Student: The target is an archaeal response regulator, and the binder is a nanobody.
Target sequence: MKKIVMVVDDDGEVRKTLVDVLSSFFEVIEASSGEAAVKLFCKHTPHVILMDIAMPGMSGIEATRKIKEKHPRAKVIGLSAYHDTRGQEMLKAGAREVLPKPASLAVLLERIRWHLEHNNNNKRD
Starting nanobody: EVQLQASGGGLVQAGGSLRLSCAASGSFGFILSMAWYRQSPGKERELVAKSGLEKNDYADSVKGRFTISNDAAKNTVDLQMNSLKPEDTAVYYCNAQMLARVGGRSLRADVWGQGTQVTVSS

Here is the predicted structure of the unmutated complex.
């Protein structure tokens, strides 16, 4: 059974491209807003979420906070735009990692696989 | 707005090594692929190495001698060139296919860096 990855970005070309590429490896669901991501998480419980930080309306930070409040084990990878300084805020909201843009798809795939394989980070440091 | 900067070229004796680096900067969403090409005088530009999702692709003439790698922390793609031959003499170009931000939208873009000269003397 394929793992489920959710892609959250308000940009339709980004979402289409990520769906096209990642569908060879995972079951992919998409959300075009933070609000939609929160709703779809409750319905589908994806194993990893790619969450763009800068979105109109509910930001990726707010969406991550809401998801993590209800689902503390949710695995969120934040995507930080060039010059966006909100990466630390995204980590505080509960993201496991924040990748800077521009990220290569090869690197993104490697990080998704790593988080799928590491269900518990018990490290104290 | 989106730029690729290639570096690391130079003059080296046959049998030597060089490491090329290509750094991506600017406003964009994702790098879809990165590759190195080269062009010798009087010849067409040819693919040298391409970073893939499952495995990397190499031109037959460089297999076993060149290694392409990514560095996510620096947003770079590097080409380690070992056992260099005079026939490897060329201008090397990095290339990226990416989603670039233009007017609030992402569009697919094929971006090229400036060439860097590699010269291998016998």
């Amino acid at each position: 059974m394929k793992k489920i990855v959710m892609v959250v970005d308000d940009d339709g070309e980004v979402r289409k491209t990520l769906v096209d590429v990642l569908s060879s490896f995972f079951e992919v669901i998409e959300a075009s807003s933070g609000e939609a991501a929160v709703k779809l998480f409750c319905k589908h419980t994806p194993h990893v979420i790619l969450m763009d930080i800068a979105m109109p309306g509910m930001s990726g930070i707010e969406a991550t906070r809401k998801i993590k409040e209800k689902h503390p084990r949710a695995k969120v990878i934040g995507l930080s735009a060039y010059h966006d300084t909100r990466g630390q805020e995204m980590l505080k909201a509960g993201a496991r990692e924040v990748l800077p843009k521009p990220a290569s798809l090869a690197v993104l795939l490697e990080r998704i696989r790593w988080h799928l394989e590491h269900n518990n980070n018990n490290k104290r440091d | 707005e989106v730029q690729l900067q290639a570096s690391g070229g130079g003059l080296v004796q046959a049998g030597g090594s060089l490491r090329l680096s290509c750094a991506a900067s600017g406003s964009f969403g994702f790098i879809l692929s990165m590759a190195w090409y080269r062009q010798s005088p009087g010849k067409e530009r040819e693919l040298v190495a391409k970073s893939g999702l499952e495995k990397n692709d190499y031109a037959d003439s460089v297999k076993g001698r060149f290694t392409i790698s990514n560095d996510a922390a620096k947003n770079t793609v590097d080409l380690q060139m070992n056992s260099l031959k005079p026939e490897d003499t060329a201008v090397y170009y990095c290339n990226a296919q990416m989603l670039a931000r233009v007017g609030g939208r992402s569009l697919r873009a094929d971006v090229w860096g400036q060439g860097t000269q590699v010269t291998v003397s016998s």

Tutor: Every structure and every ranking we discuss is computed; nobody has measured an affinity here.

Student: First step, G26N, at the start of CDR1, counting straight along the chain. Weaker or stronger: the binder with this substitution?

Tutor: Neither, by prediction; the two rank about the same, so the starting design stays. The starting design has no reliable predicted placement on the target, so G26 has no contacts to compare. N26 gains no lasting contact with the target either. A polar side chain that meets nothing gives little reason for a change.

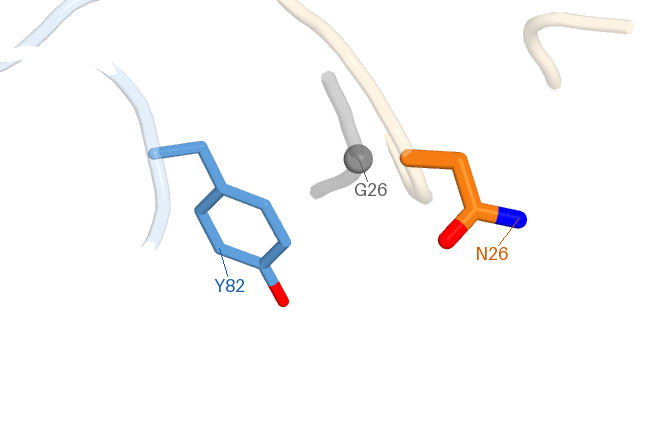
Close-up of G26N in the binder, with the old side chain gray, the new one orange and target residue Y82 blue. Throughout, dashed lines are the polar contacts of just the one model drawn; the text follows the consensus of the predictions, so the two can differ.

Student: Next is S106I, in CDR3, still on the starting design. Would ordering it give me a better binder than I have now?

Tutor: No, an equivalent binder is expected, and the starting design is kept. Neither S106 nor I106 is placed reliably against the target, so this says almost nothing about whether a small polar or a greasy residue suits the spot.

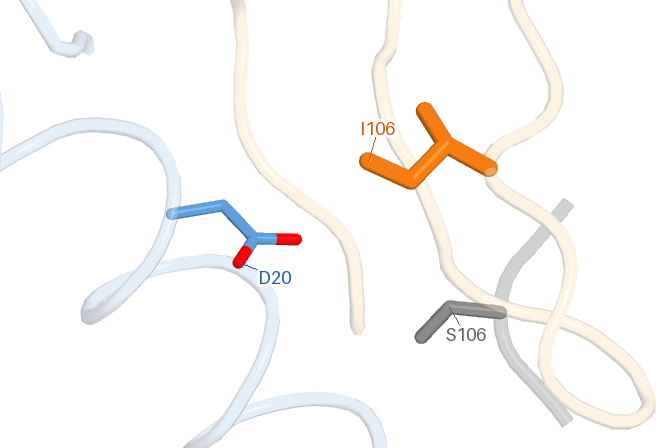
Close-up of S106I in the binder, with target residue D20 drawn.

Student: Now a pair in CDR1, F30I/I31V. Should it be considered a gain-of-binding variant?

Tutor: Yes, it is predicted to gain binding, by a large margin, and becomes the best design so far. The model now commits to a position. I30 sits against V14, T17, L18 and L105 of the target, while V31 touches P102 and S104 and pairs backbone to backbone with A103 and L105. The likely reason is that aliphatic side chains suit this largely nonpolar patch. The two changes come together, so neither earns the credit alone.

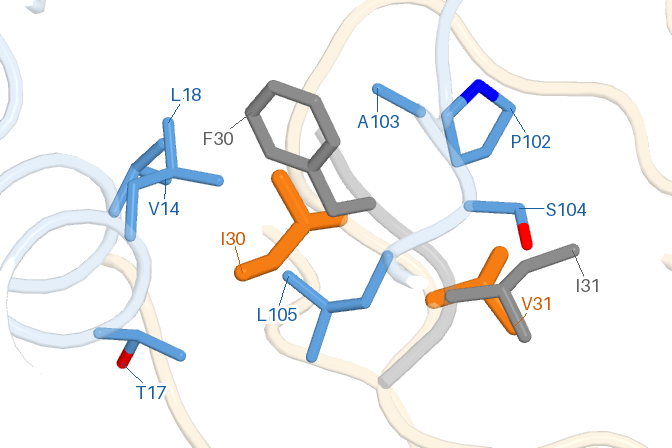
Close-up of F30I/I31V in the binder, with V14, T17, L18, P102, A103, S104 and L105 of the target.

Student: From that design, G29L/M98L. G29 shares a backbone hydrogen bond with the target's A103, and M98 in CDR3 rests on P102. How does the pair fare against the best design so far?

Tutor: It is predicted to fare worse, so it is dropped. L29 reaches V14 but the bond to A103 disappears, and L98 holds no steady contact. Elsewhere, V31 loses P102 and S106 loses its hydrogen bond to D11, while L53 gains F25. The losses plausibly outweigh the gains, though the pair can't say which substitution is to blame.

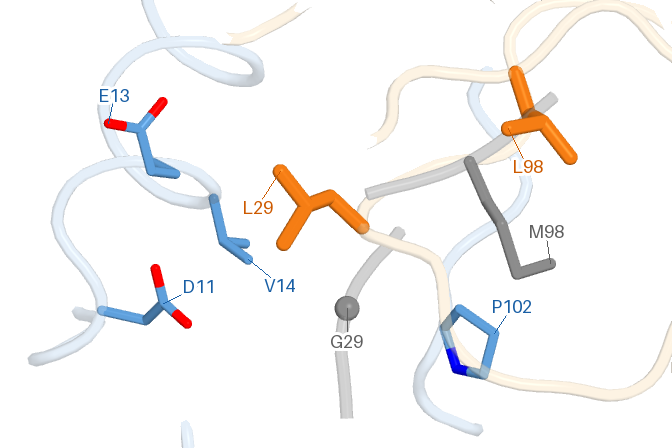
Close-up of G29L/M98L in the binder, with D11, E13, V14 and P102 of the target.

Student: F28L/V31Q, again in CDR1. F28 only grazes K101 and P102, whereas V31 is well engaged. Could this boost binding?

Tutor: No, it is predicted to reduce binding, and by a lot; the best design so far stands. The model no longer places either residue reliably, so V31's packing and backbone pairing can't be counted on. Perhaps polar Q31 is a poor replacement for an aliphatic residue beside P102, but F28L may share the blame.

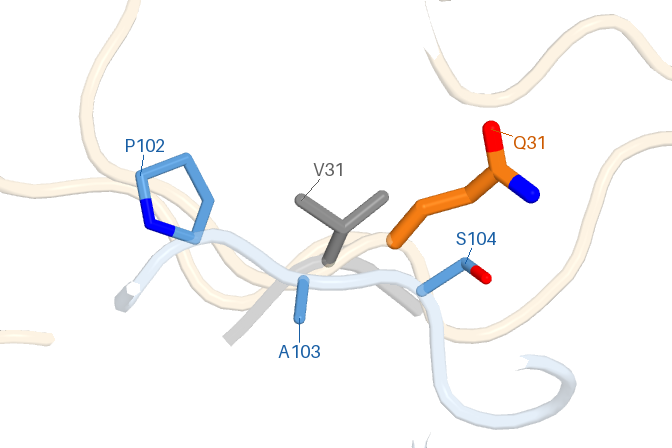
Close-up of V31Q in the binder, with P102, A103 and S104 of the target.

Student: G29F/L53F puts an aromatic ring in CDR1 and another in CDR2, where L53 lies on L105 and A106. Weaker or stronger?

Tutor: Much weaker, by prediction, and not carried forward. Both new residues lose any dependable placement. Phenylalanine is bulkier than either glycine or leucine, so crowding is a reasonable guess, but the pair does not show at which position.

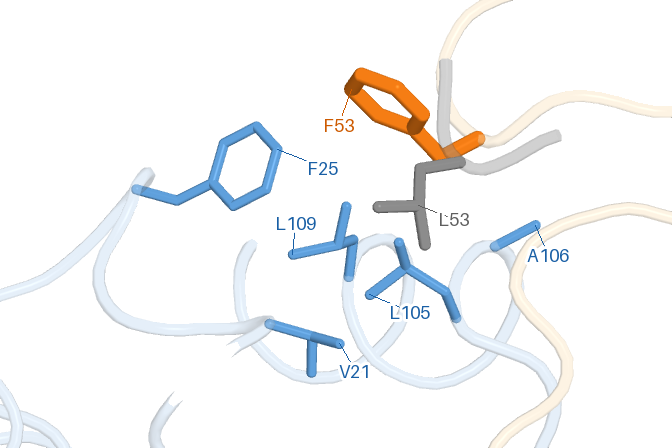
Close-up of L53F in the binder, with V21, F25, L105, A106 and L109 of the target.

Student: V31I, on its own. Would ordering it give me a better binder than I have now?

Tutor: Yes, a better binder is predicted, and it becomes the best design so far. I31 keeps exactly the listed contacts of V31: P102, S104 and the backbone pairing with A103 and L105. Elsewhere, L53 gains L109, R101 gains K16, and G103's backbone bonds to E13. Against that, G29 loses its bond to A103, and E54 loses both F25 and its salt bridge with R113. With gains and losses mixed, the contacts don't settle why it improves.

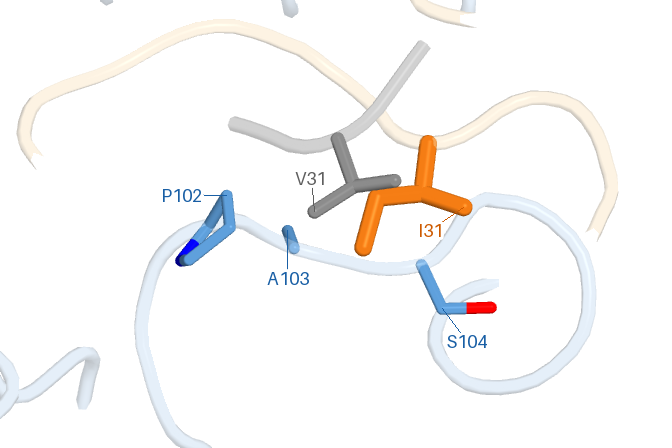
Close-up of V31I in the binder, with P102, A103 and S104 of the target.

Student: G29V/R101E. R101, in CDR3, has a salt bridge with D20, lies against K16 and T17, and its backbone bonds to T17. Is this a gain-of-binding variant?

Tutor: No, it is predicted to lose a great deal of binding, so it is set aside. E101 keeps no steady contact, and V29 makes only glancing ones. The binder also shifts, and E54 regains F25 and R113 without rescuing the ranking. Swapping positive for negative near D20 plausibly hurts, although G29V is not ruled out as a cause.

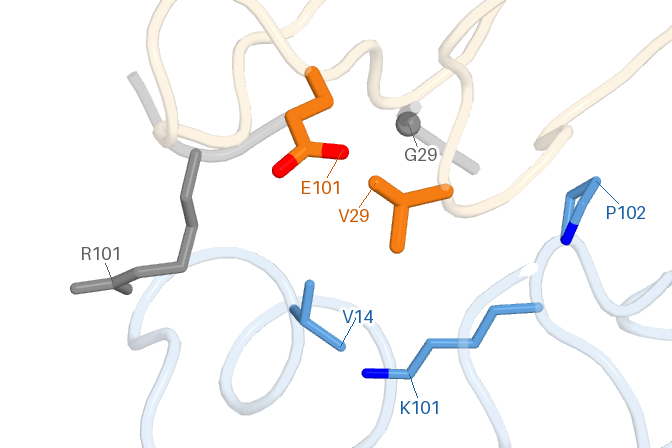
Close-up of G29V/R101E in the binder, with V14, K101 and P102 of the target.

Student: G29E/I31L, back in CDR1. How does it fare against the best design so far?

Tutor: Worse, according to the prediction, and it is not kept. E29 looks good on paper: it touches V14, forms a salt bridge with K101 and pairs backbone to backbone with A103. L31 keeps its backbone pairing and S104 but loses P102, and I30 loses T17 as the binder shifts. An attractive new charge pair evidently does not guarantee a better ranking.

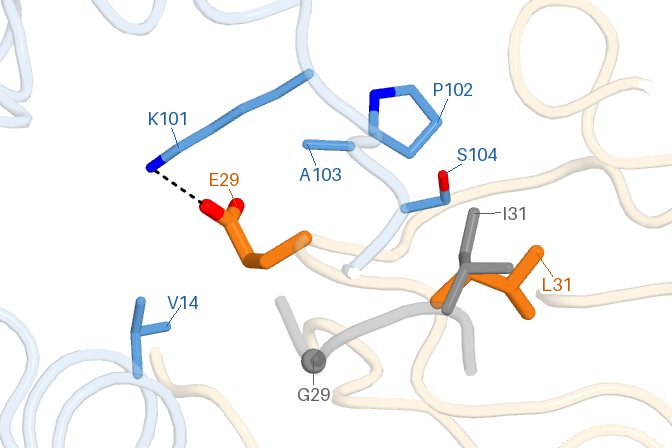
Close-up of G29E/I31L in the binder, with V14, K101, P102, A103 and S104 of the target.

Student: I30Q/G52L. I30 lies against T17, L18, V21 and L105, and G52 in CDR2 just brushes A106. Could this boost binding?

Tutor: No, binding is predicted to drop sharply, and the best design so far remains. Neither new residue is reliably placed. A polar amide is probably a poor fit for I30's mostly nonpolar surroundings, but G52L is an untested partner in the loss.

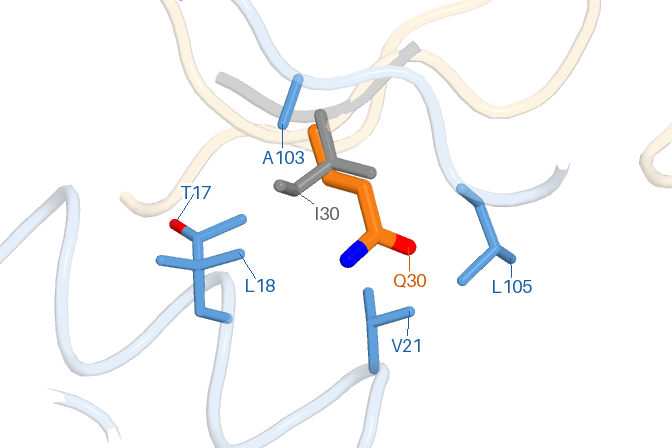
Close-up of I30Q in the binder, with T17, L18, V21, A103 and L105 of the target.

Student: L53I/R101G. L53 covers F25, L105, A106 and L109. Weaker or stronger?

Tutor: Much weaker, by prediction, so it is rejected. I53 keeps F25 and L105 but loses A106 and L109. G101 retains the backbone bond to T17, but has no side chain to hold D20 or cover K16. Lost packing and lost charge pairing both fit the result, and their shares can't be separated.

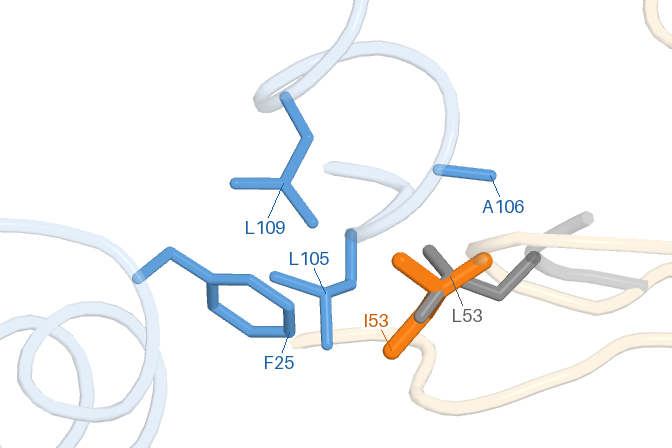
Close-up of L53I in the binder, with F25, L105, A106 and L109 of the target.

Student: G29L alone, on the design with I30 and I31. Would it be a better binder than I have now?

Tutor: No, a far worse one is predicted, and G29 stays. L29 does gain V14, and E54 gains F25 and R113, but the binder shifts and L53 loses L109. Those contacts don't account for so large a drop.

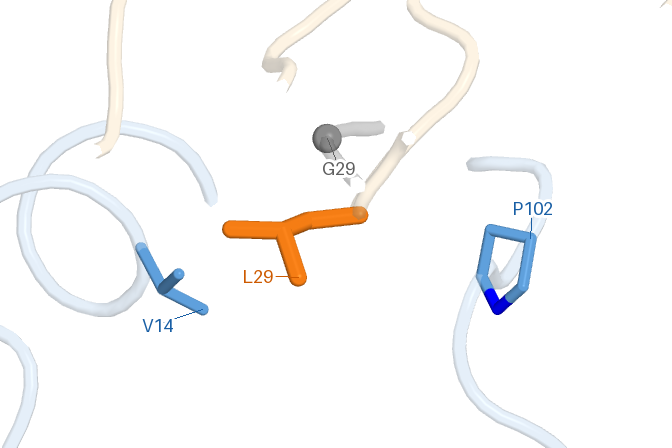
Close-up of G29L in the binder, with V14 and P102 of the target.

Student: I30Y/Q97E. Q97, in CDR3, has no steady target contact. Does this pair count as a gain of binding?

Tutor: Yes, binding is predicted to improve, and this is now the best design so far. Y30 trades I30's neighbours for V14, K101 and A103. The binder shifts: F28 reaches P102, L32 reaches T17, and G29 recovers its backbone bond to A103, though I31 loses P102. An aromatic ring can cover both nonpolar and charged neighbours, which may help. E97 touches nothing steadily, but its contribution isn't isolated.

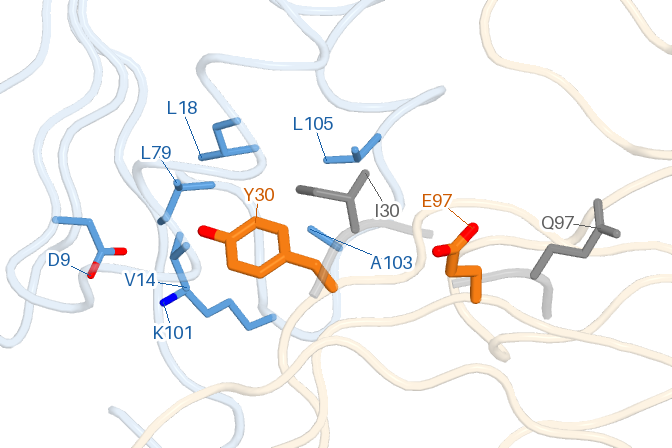
Close-up of I30Y/Q97E in the binder, with D9, V14, L18, L79, K101, A103 and L105 of the target.

Student: F28L/L99F. F28 now rests on P102, and L99 in CDR3 on V14 and T17. How does the variant compare?

Tutor: It is predicted to fare far worse, and it is discarded. L28 merely grazes A81, and F99 keeps T17 but not V14. The binder moves, costing E54's salt bridge with R113 and the bond from S106's backbone to D11. Losing the aromatic contact with P102 may matter, but the pair leaves that open.

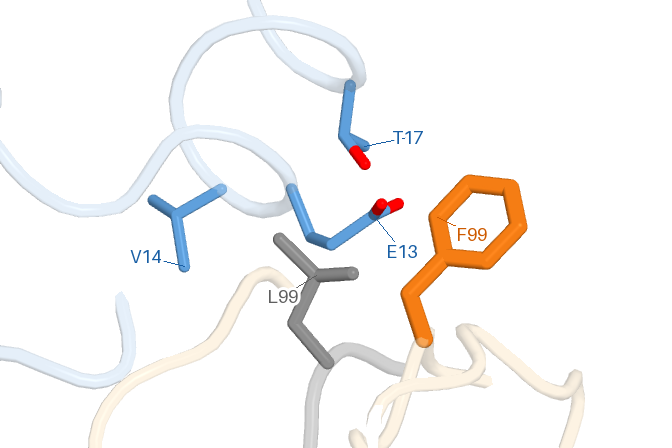
Close-up of L99F in the binder, with E13, V14 and T17 of the target.

Student: G29R/L107V. L107, in CDR3, only skims E13. Could this boost binding?

Tutor: No, it is predicted to reduce binding greatly, so the best design so far is unchanged. R29 forms a salt bridge with D11, but it also sits near K101, another positive charge, and the backbone bond to A103 is gone. V107 has no steady contact. Repulsion from K101 is a plausible part of the cost.

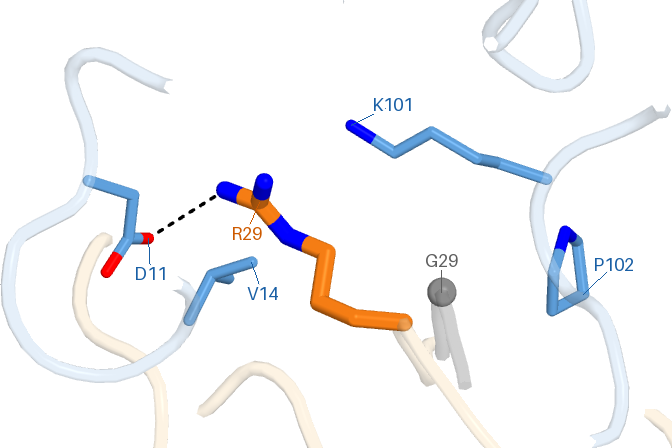
Close-up of G29R in the binder, with D11, V14, K101 and P102 of the target.

Student: G29L/I31V, now alongside Y30. Weaker or stronger?

Tutor: Stronger, by prediction, and it replaces the best design so far. L29 keeps the backbone bond to A103, and V31 keeps its pairing with A103 and L105, though not the S104 contact. Y30 gains L105, L32 gains V21 and R108 gains T17, while L99 loses T17 and S106's backbone loses D11. Preserved backbone pairing with broader nonpolar contact may explain the gain, which belongs to the pair.

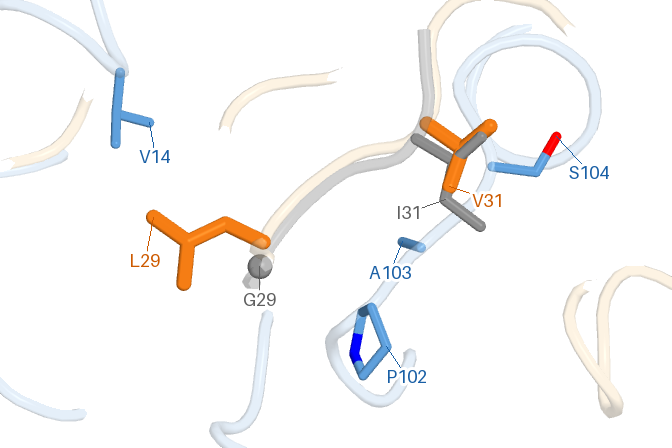
Close-up of G29L/I31V in the binder, with V14, P102, A103 and S104 of the target.

Student: Which design is the overall best?

Tutor: That last one, predicted to be far better than the start, from which it differs by G29L, F30Y, I31V and Q97E.
Final nanobody: EVQLQASGGGLVQAGGSLRLSCAASGSFLYVLSMAWYRQSPGKERELVAKSGLEKNDYADSVKGRFTISNDAAKNTVDLQMNSLKPEDTAVYYCNAEMLARVGGRSLRADVWGQGTQVTVSS

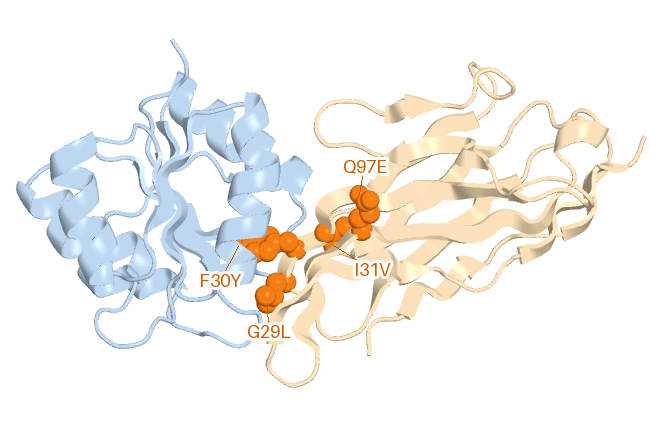
The whole final complex, with the target pale blue, the binder pale orange and the side chains that differ from the start shown as orange spheres.

Student: So what does this target want from a binder?

Tutor: The predictions favor a CDR1 that pairs through its backbone with the target's A103 and L105 and covers the nearby nonpolar surface. At 31, V and I both serve; the variants with Q or L rank lower, each with a partner substitution. At 30, I and Y appear in improved designs, while Q appears in a much poorer one. F28 and L32 add nonpolar contacts, and both variants with F28L do badly, though never alone.

Position 29 depends on its surroundings. L fails alone beside I30 and I31, yet succeeds with V31 beside Y30. Variants carrying V, F, E or R there all rank lower, always with a partner.

In CDR2, keep L53 against V21, F25 and L105; F and I both appear in far poorer pairs. E54 suits F25 and R113, but is never substituted. In CDR3, L99 covers E13 and V14, and a positive R101 suits the acidic side chains nearby, now D11 and earlier D20. Its E and G variants do badly, again in pairs. S106 bonds to D11 in the final model, and its one substitution came before there was a reliable position to judge.

The predictions also suggest avoiding polar amides at 30 and 31, a negative charge at 101, and trusting one new contact to repay disruption elsewhere.